An antibody Fv against an ABM domain protein from Robbsia andropogonis

The target, an ABM domain-containing protein from Robbsia andropogonis: MTASPSHPSSADAASVFVVIAEFTVKPGAREAFLKVGAGDAEGSVSNEEGCFAFDVLVSEDGENRVTFHEVYRDRAAFETHKTQPHYKVFAEASPPLLAGAPTVRFYLSKPSKG

The starting Fv: VH: QVQLVQSGAEVKKPGSSVKVSCKASGGTSIISVTSWVRQAPGQGLEWMGSIITPLDYANYAQKFQGRVTITADESTSTAYMELSSLRSEDTAVYYCARVDDGDSEHWGQGTLVTVSS VL: DIQMTQSPSSVSASVGDRVTITCRASQGVGDYLNWYQQKPGKAPKLLIYAASNLESGVPSRFSGSGSGTDFTLTISSLQPEDFATYYCQQYLSGHTFGQGTKVEIK

The two are predicted to dock like this:
Amino acid sequence: MTASPSHPSSADAASVFVVIAEFTVKPGAREAFLKVGAGDAEGSVSNEEGCFAFDVLVSEDGENRVTFHEVYRDRAAFETHKTQPHYKVFAEASPPLLAGAPTVRFYLSKPSKG
Amino acid sequence: QVQLVQSGAEVKKPGSSVKVSCKASGGTSIISVTSWVRQAPGQGLEWMGSIITPLDYANYAQKFQGRVTITADESTSTAYMELSSLRSEDTAVYYCARVDDGDSEHWGQGTLVTVSS
Amino acid sequence: DIQMTQSPSSVSASVGDRVTITCRASQGVGDYLNWYQQKPGKAPKLLIYAASNLESGVPSRFSGSGSGTDFTLTISSLQPEDFATYYCQQYLSGHTFGQGTKVEIK
Repeated sequence: MTASPSHPSSADAASVFVVIAEFTVKPGAREAFLKVGAGDAEGSVSNEEGCFAFDVLVSEDGENRVTFHEVYRDRAAFETHKTQPHYKVFAEASPPLLAGAPTVRFYLSKPSKG
Repeated sequence: QVQLVQSGAEVKKPGSSVKVSCKASGGTSIISVTSWVRQAPGQGLEWMGSIITPLDYANYAQKFQGRVTITADESTSTAYMELSSLRSEDTAVYYCARVDDGDSEHWGQGTLVTVSS
Repeated sequence: DIQMTQSPSSVSASVGDRVTITCRASQGVGDYLNWYQQKPGKAPKLLIYAASNLESGVPSRFSGSGSGTDFTLTISSLQPEDFATYYCQQYLSGHTFGQGTKVEIK
């Protein structure tokens, strides 16, 4: 154990806030959705100090499912993400491309090493 | 800073069509959404449809399906809304509104379209 | 279509009053909800987006809350420039505006 007085404050640096968003895209709208999603992904990584990753995952089986795997410093960084122009554009542009409401789930990443 | 300037007021006869333009100036963006919203005299706001630029992807309110066409010309930064088969109840102020990945939401000044015989 | 119902239809209030306007969606819209202010002869102005986020340049006396089907716009201390009509708008499935709430001088 390497904590000096009792524990390091680095516990927050080892934990991140993860967002998994799953989308079912309308037939024929997959390419359009991926372009709109790429705007949000690129804007997040480029302009948000608290966004560590934003991956757009396309189902391997060719179905119209897309998943965003987003990694933020903490929930506050995710709330900041929702104030950004690239998020606002995605939120406006994406619903007409989808077959239903997206599913969004939140996770805390736990460090696995000792 | 983005500004939206719409074409001028129009007086139309029933059964004709109107095409309103909305020119954006002062901004750059990769993705934008332009929406068309109208307001009849003394009434509330009514969304007609939107277009995603540069994807040329438009979607419309069910009420206007078949009568409205929304397009965009990226070379002139101009969006258009064309409403056909006009009736007296189409008399309204027609607004464009735009959100893009570089700035906040902006609204045009509105275009009065009067439909009368 | 998702219907949006605002209450009340109008409010008669004095400068300094707290004003609360509610908006109910006929089905859940998550946080895909905007609030607009409109003055006569002018285009609408966005105040609140994503249910609770204050648009840039909008005074902090405006706040939004709620999610799903029930939403509230609050003006904590009404100012002379706040006399206007207010609209909620869902944007999850097409766009639908509420019928408006007129805030006027008592």

The site was mostly helical, with A29, A32, K35, V36 and E42 along one stretch and much of K82 to L97 along another. Target residues have no prefix here, while H: and L: mark the heavy and light chains, each numbered sequentially. All structures and outcomes come from computational prediction, and real binding may differ.

Each trial was compared with the reference, the best design up to that point, which was initially the starting Fv.

Trial 1 paired H:V99T with L:L92I and scored about level with the reference. H:V99, in CDR-H3, had packed against E92, whereas the similarly sized threonine hydrogen-bonded to it and leaned on V89. L:L92 and its replacement both merely grazed P95. The new hydrogen bond brought no evident gain, and neither mutation was kept.

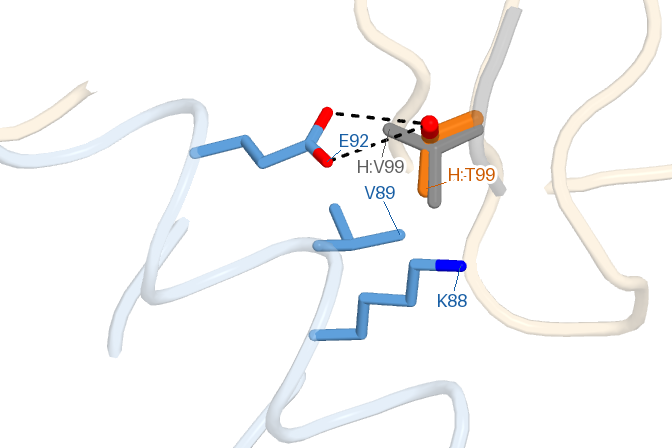
H:V99T near K88, V89 and E92, with the old side chain gray, the new one orange and target residues blue. Here and below, any dashes link polar atoms that lie close in one sampled model; the text counts only contacts that most of the models share.

Trial 2 combined L:E55M and L:Y91P, which together were expected to reduce affinity sharply. Methionine still touched K88 but gave up the salt bridge made by L:E55 in CDR-L2. In CDR-L3, proline met P95 instead of covering A91 and E92 as the tyrosine had, and it may also have strained the loop. New packing by H:Y57 and L:Y49 did not compensate, and the damage could not be assigned to either mutation alone.

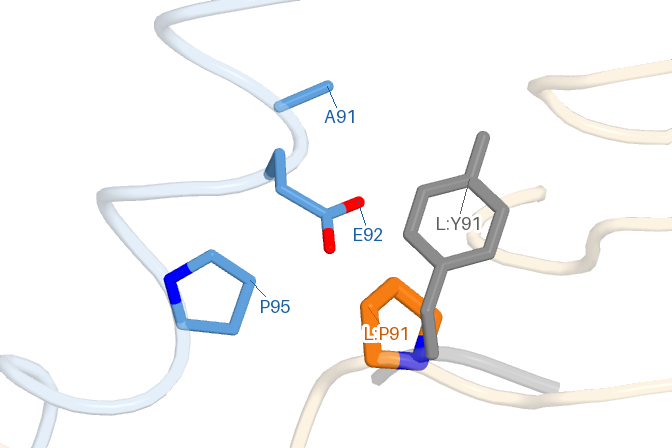
L:Y91P with A91, E92 and P95.

In trial 3, H:S104E with L:Y91K scored below the reference. H:S104 only brushed K88, as did the glutamate. The lysine formed a salt bridge with E92 in place of the ring's packing on A91 and E92, and L:N53 gained a hydrogen bond to the K82 backbone. Charge pairing may have been a poor exchange for aromatic packing, though the heavy-chain mutation could have contributed.

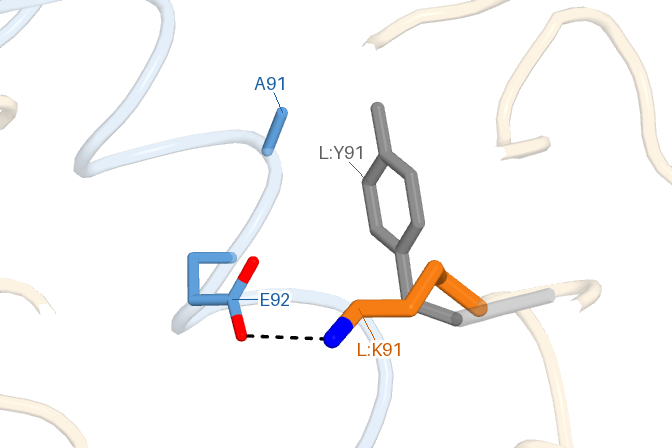
L:Y91K beside A91 and E92.

L:N34M, in trial 4, left predicted affinity essentially unchanged. The CDR-L1 asparagine had hardly reached E92, while the longer methionine packed against it, and L:N53 again bonded to the K82 backbone. These added contacts made no clear difference, so the asparagine stayed.

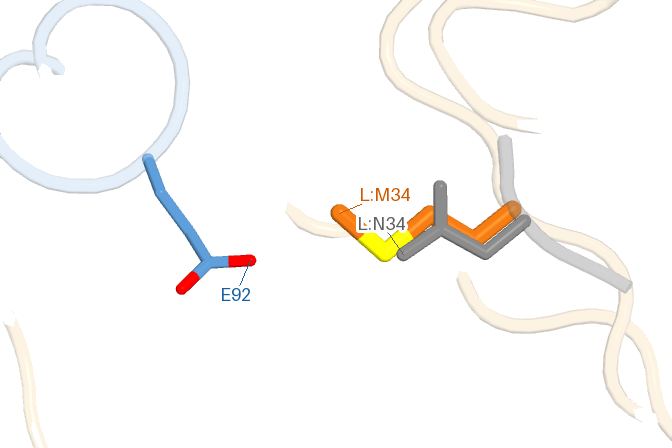
L:N34M next to E92.

Trial 5 introduced L:Y49R, which was expected to reduce affinity. This framework tyrosine had packed on K88. Arginine kept that contact and reached E92 for a salt bridge, while H:I31 picked up V36. However, it also put a positive charge close to K88, and that repulsion or the loss of the ring probably outweighed the gains.

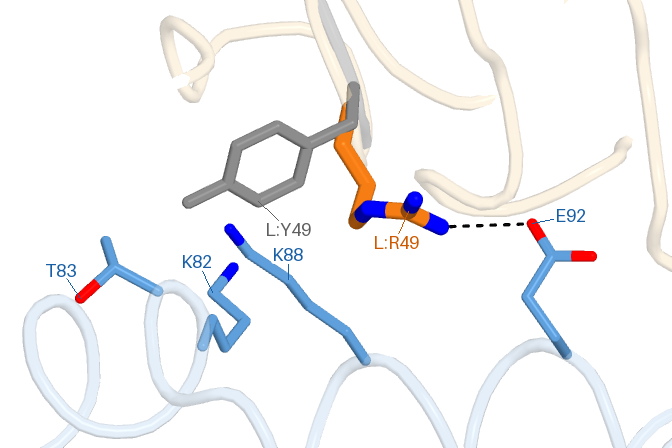
L:Y49R among K82, T83, K88 and E92.

Trial 6, H:Y57T plus L:S93N, also scored below the reference. H:Y57 in CDR-H2 had rested on L97, but the short threonine made no steady contact. Neither L:S93 nor the asparagine engaged the target, which made the missing tyrosine the likelier cause. New packing of H:I31 on V36 and L:N53 on K82 did not make up the loss.

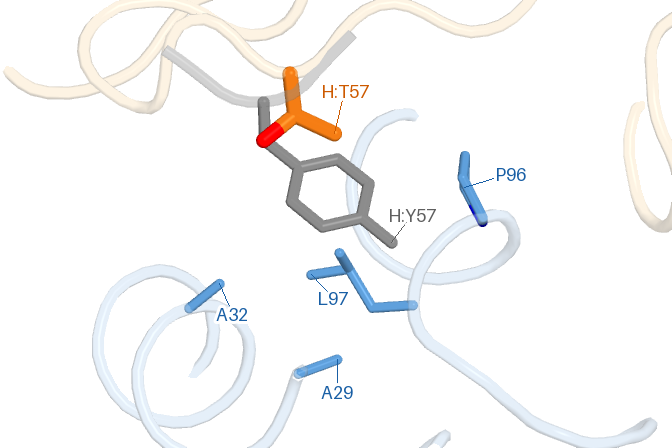
H:Y57T with A29, A32, P96 and L97.

With L:E55D in trial 7, no real change in affinity was expected. Aspartate preserved the salt bridge to K88 despite being a carbon shorter, suggesting that either acid could serve. The reference kept its glutamate.

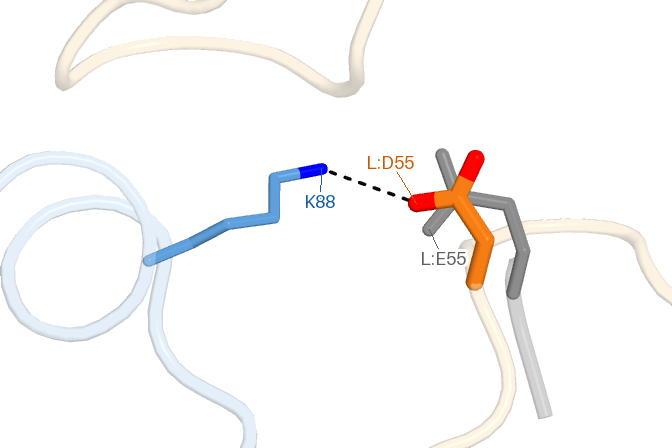
L:E55D opposite K88.

Trial 8 made H:Y57F and scored much like the reference. Phenylalanine retained the tyrosine's packing on L97 and also touched P96. The ring seemed sufficient for this nonpolar patch without its hydroxyl, but the mutation offered no advantage and was not adopted.

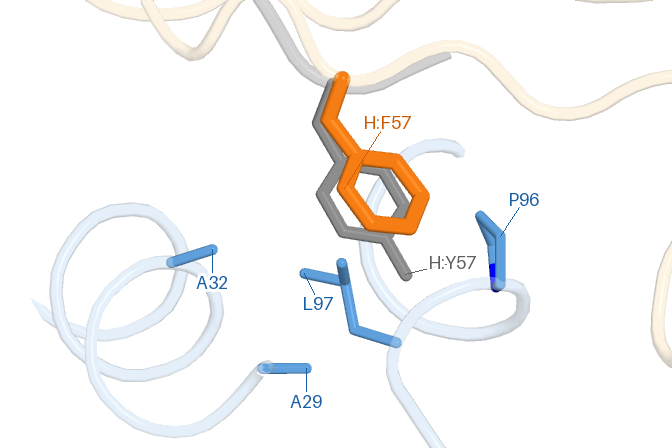
H:Y57F with A29, A32, P96 and L97.

L:Y32N followed in trial 9 and was expected to reduce affinity. The CDR-L1 tyrosine had lain against P95, a favorable arrangement for an aromatic ring and a proline. The small, polar asparagine lost that contact and only skimmed A91, which probably explained the drop. The hydrogen bond from L:N53 to the K82 backbone reappeared without rescuing the design.

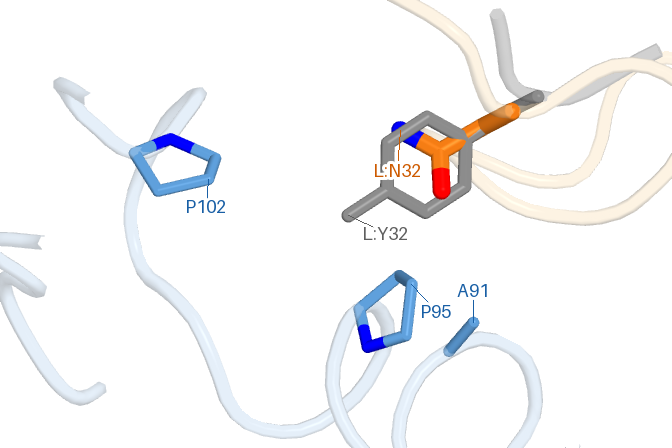
L:Y32N near A91, P95 and P102.

Trial 10 brought together H:I31F and H:N59V, and scored far below the reference. H:I31 in CDR-H1 had packed on V89, whereas phenylalanine made only glancing contact with V89 and K35. In CDR-H2, valine sat on P96 just as the asparagine had. A poor fit of the bulky ring was plausible, but the mutations were not separated, and the contacts did not fully explain so large a fall.

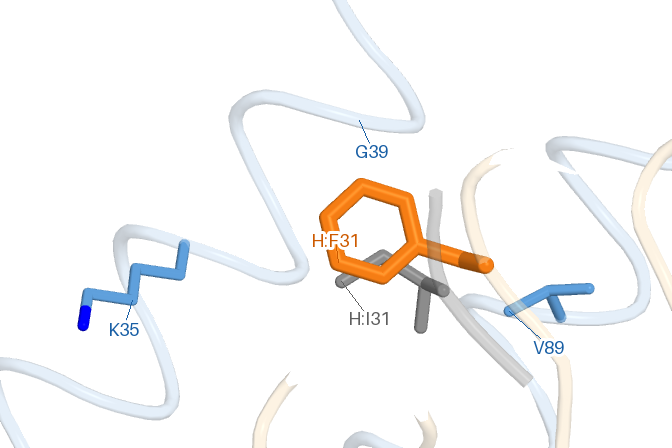
H:I31F with K35, G39 and V89.

Trial 11 introduced H:L55V, which was expected to enhance affinity. Both leucine and valine packed on A32 and K35 from CDR-H2, and H:I31 now reached V36. The shorter side chain may have let the heavy chain settle more snugly against this helix. That remained a guess, since the V36 contact had also appeared in designs that scored lower. This design became the reference.

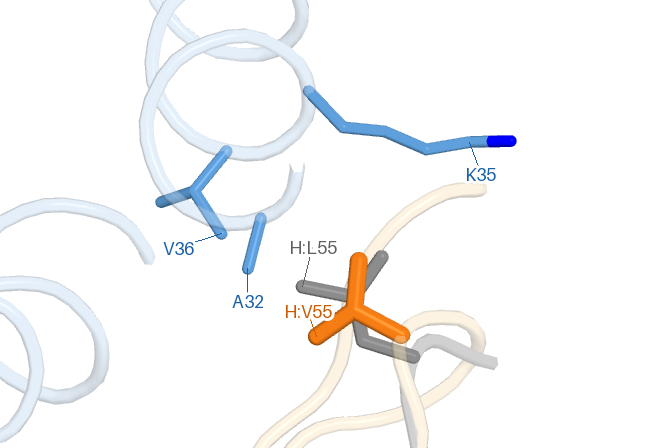
H:L55V against A32, K35 and V36.

Trial 12 repeated L:Y49R on the new reference and scored below it. Here the tyrosine had packed on T83 and K88 and hydrogen-bonded to the T83 backbone. Arginine lost its hold on T83 and again brought like charge near K88, and the salt bridge between L:E55 and K88 disappeared. Both arginine trials suggested that a cation was ill suited to this spot.

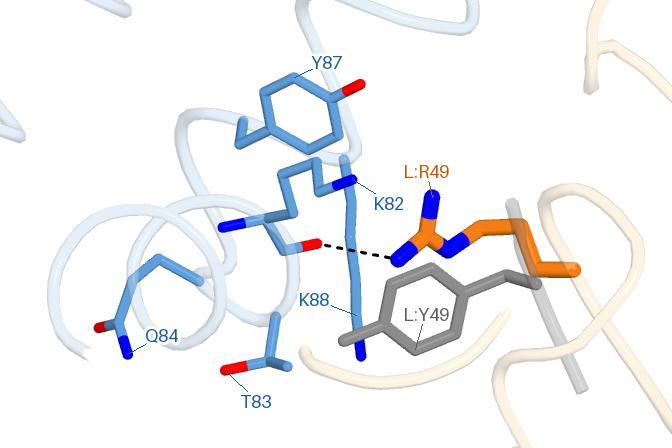
L:Y49R with K82, T83, Q84, Y87 and K88.

In trial 13, H:Y57T on its own was expected to reduce affinity. In this reference the tyrosine covered P96 and L97 and hydrogen-bonded to the P96 backbone, while threonine reached only L97. The mutation was thus unfavorable by itself, supporting the reading of trial 6. Since phenylalanine had been tolerated earlier, the ring probably mattered more than the hydrogen bond.

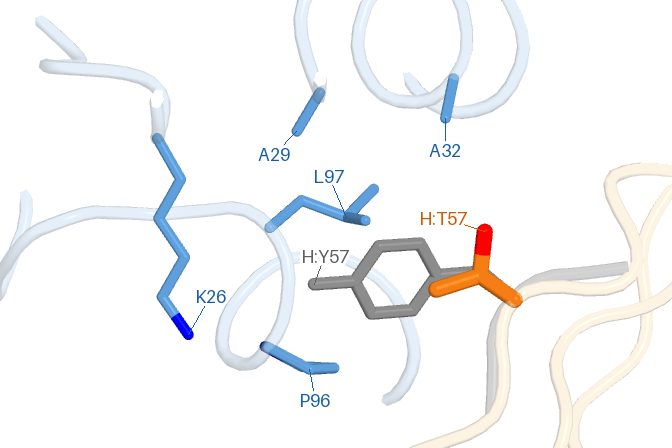
H:Y57T near K26, A29, A32, P96 and L97.

Trial 14 combined H:Y57Q with H:D103Y and scored below the reference. Glutamine touched L97 but lost both the packing and the hydrogen bond at P96. In CDR-H3, the new tyrosine stayed at the fringe of P85, like the aspartate before it. The result fitted a preference for an aromatic in place of H:Y57, although the second mutation could not be excluded.

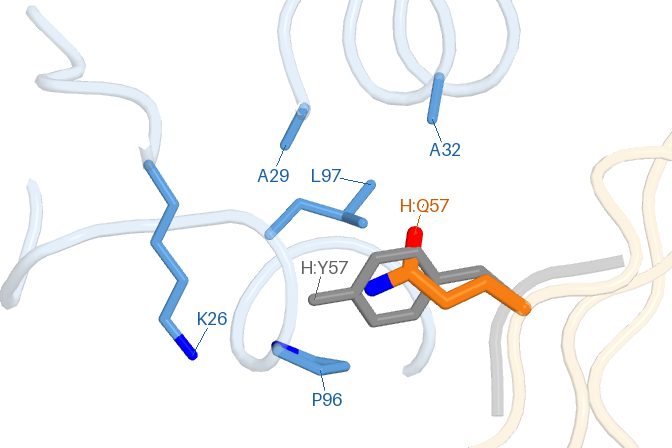
H:Y57Q near K26, A29, A32, P96 and L97.

Trial 15 made H:I30K and H:E105Y, a pair expected to enhance affinity. H:I30 in CDR-H1 had made no lasting contact, but lysine formed a salt bridge with E42. In CDR-H3, H:E105 had held its negative charge close to E92, and tyrosine replaced that likely repulsion with packing. H:D101 also came to rest on V89. Either mutation could have driven the gain, and both were carried into the new reference.

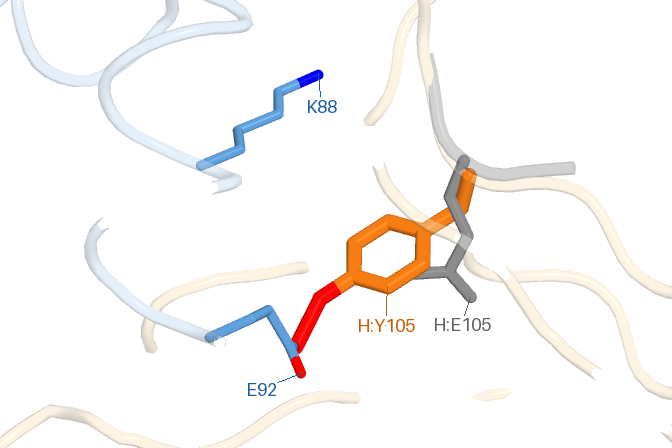
H:E105Y beside K88 and E92.

Trial 16, L:Y91F, scored on a par with the reference. Phenylalanine packed on A91 and E92 as tyrosine had, though H:D101 lost contact with V89. The hydroxyl appeared dispensable, but removing it gained nothing, and the tyrosine was retained.

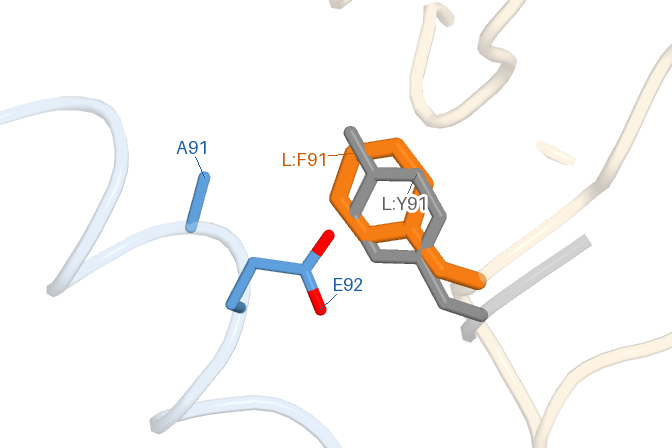
L:Y91F against A91 and E92.

The best design overall came from trial 15 and carried H:I30K, H:L55V and H:E105Y. It scored far above the starting Fv, and its interface was predicted with confidence.

Its sequence: VH: QVQLVQSGAEVKKPGSSVKVSCKASGGTSKISVTSWVRQAPGQGLEWMGSIITPVDYANYAQKFQGRVTITADESTSTAYMELSSLRSEDTAVYYCARVDDGDSYHWGQGTLVTVSS VL: DIQMTQSPSSVSASVGDRVTITCRASQGVGDYLNWYQQKPGKAPKLLIYAASNLESGVPSRFSGSGSGTDFTLTISSLQPEDFATYYCQQYLSGHTFGQGTKVEIK

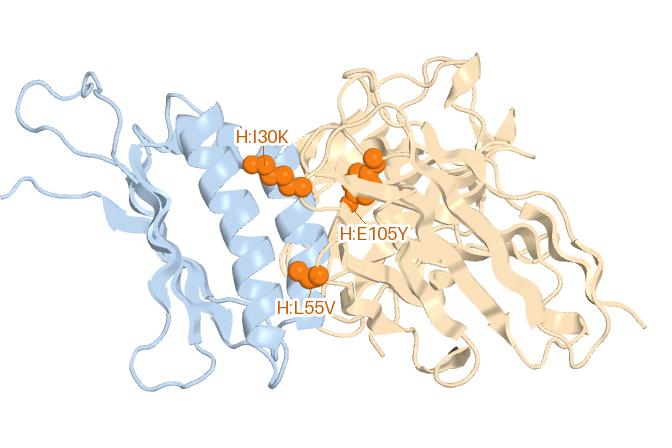
The final complex, with the target pale blue, the binder pale orange and side chains that differ from the start as orange spheres.

Taken together, the predictions favored aromatic rings along the target's helical surface: H:Y57 on P96 and L97, L:Y32 on P95, L:Y91 on A91 and E92, and L:Y49 on T83 and K88. Phenylalanine could stand in for H:Y57 or L:Y91, but every design that removed one of these rings scored lower. Valine was preferred to leucine against A32 and K35. H:I31 on V89, H:V33 on E92 and A93, and H:I52 on A93 and L97 supplied further aliphatic packing, although the last two were never varied.

For charge, the predictions favored keeping an acid, L:E55 or its aspartate variant, opposite K88, and they favored the combination of H:K30 facing E42 with neutral H:Y105 against E92. They argued against arginine in place of L:Y49 and, less firmly because these came from paired mutations, against an acid beside E92 or a bulky replacement for H:I31. A new salt bridge to E92 did not pay off in either design where it cost an aromatic ring.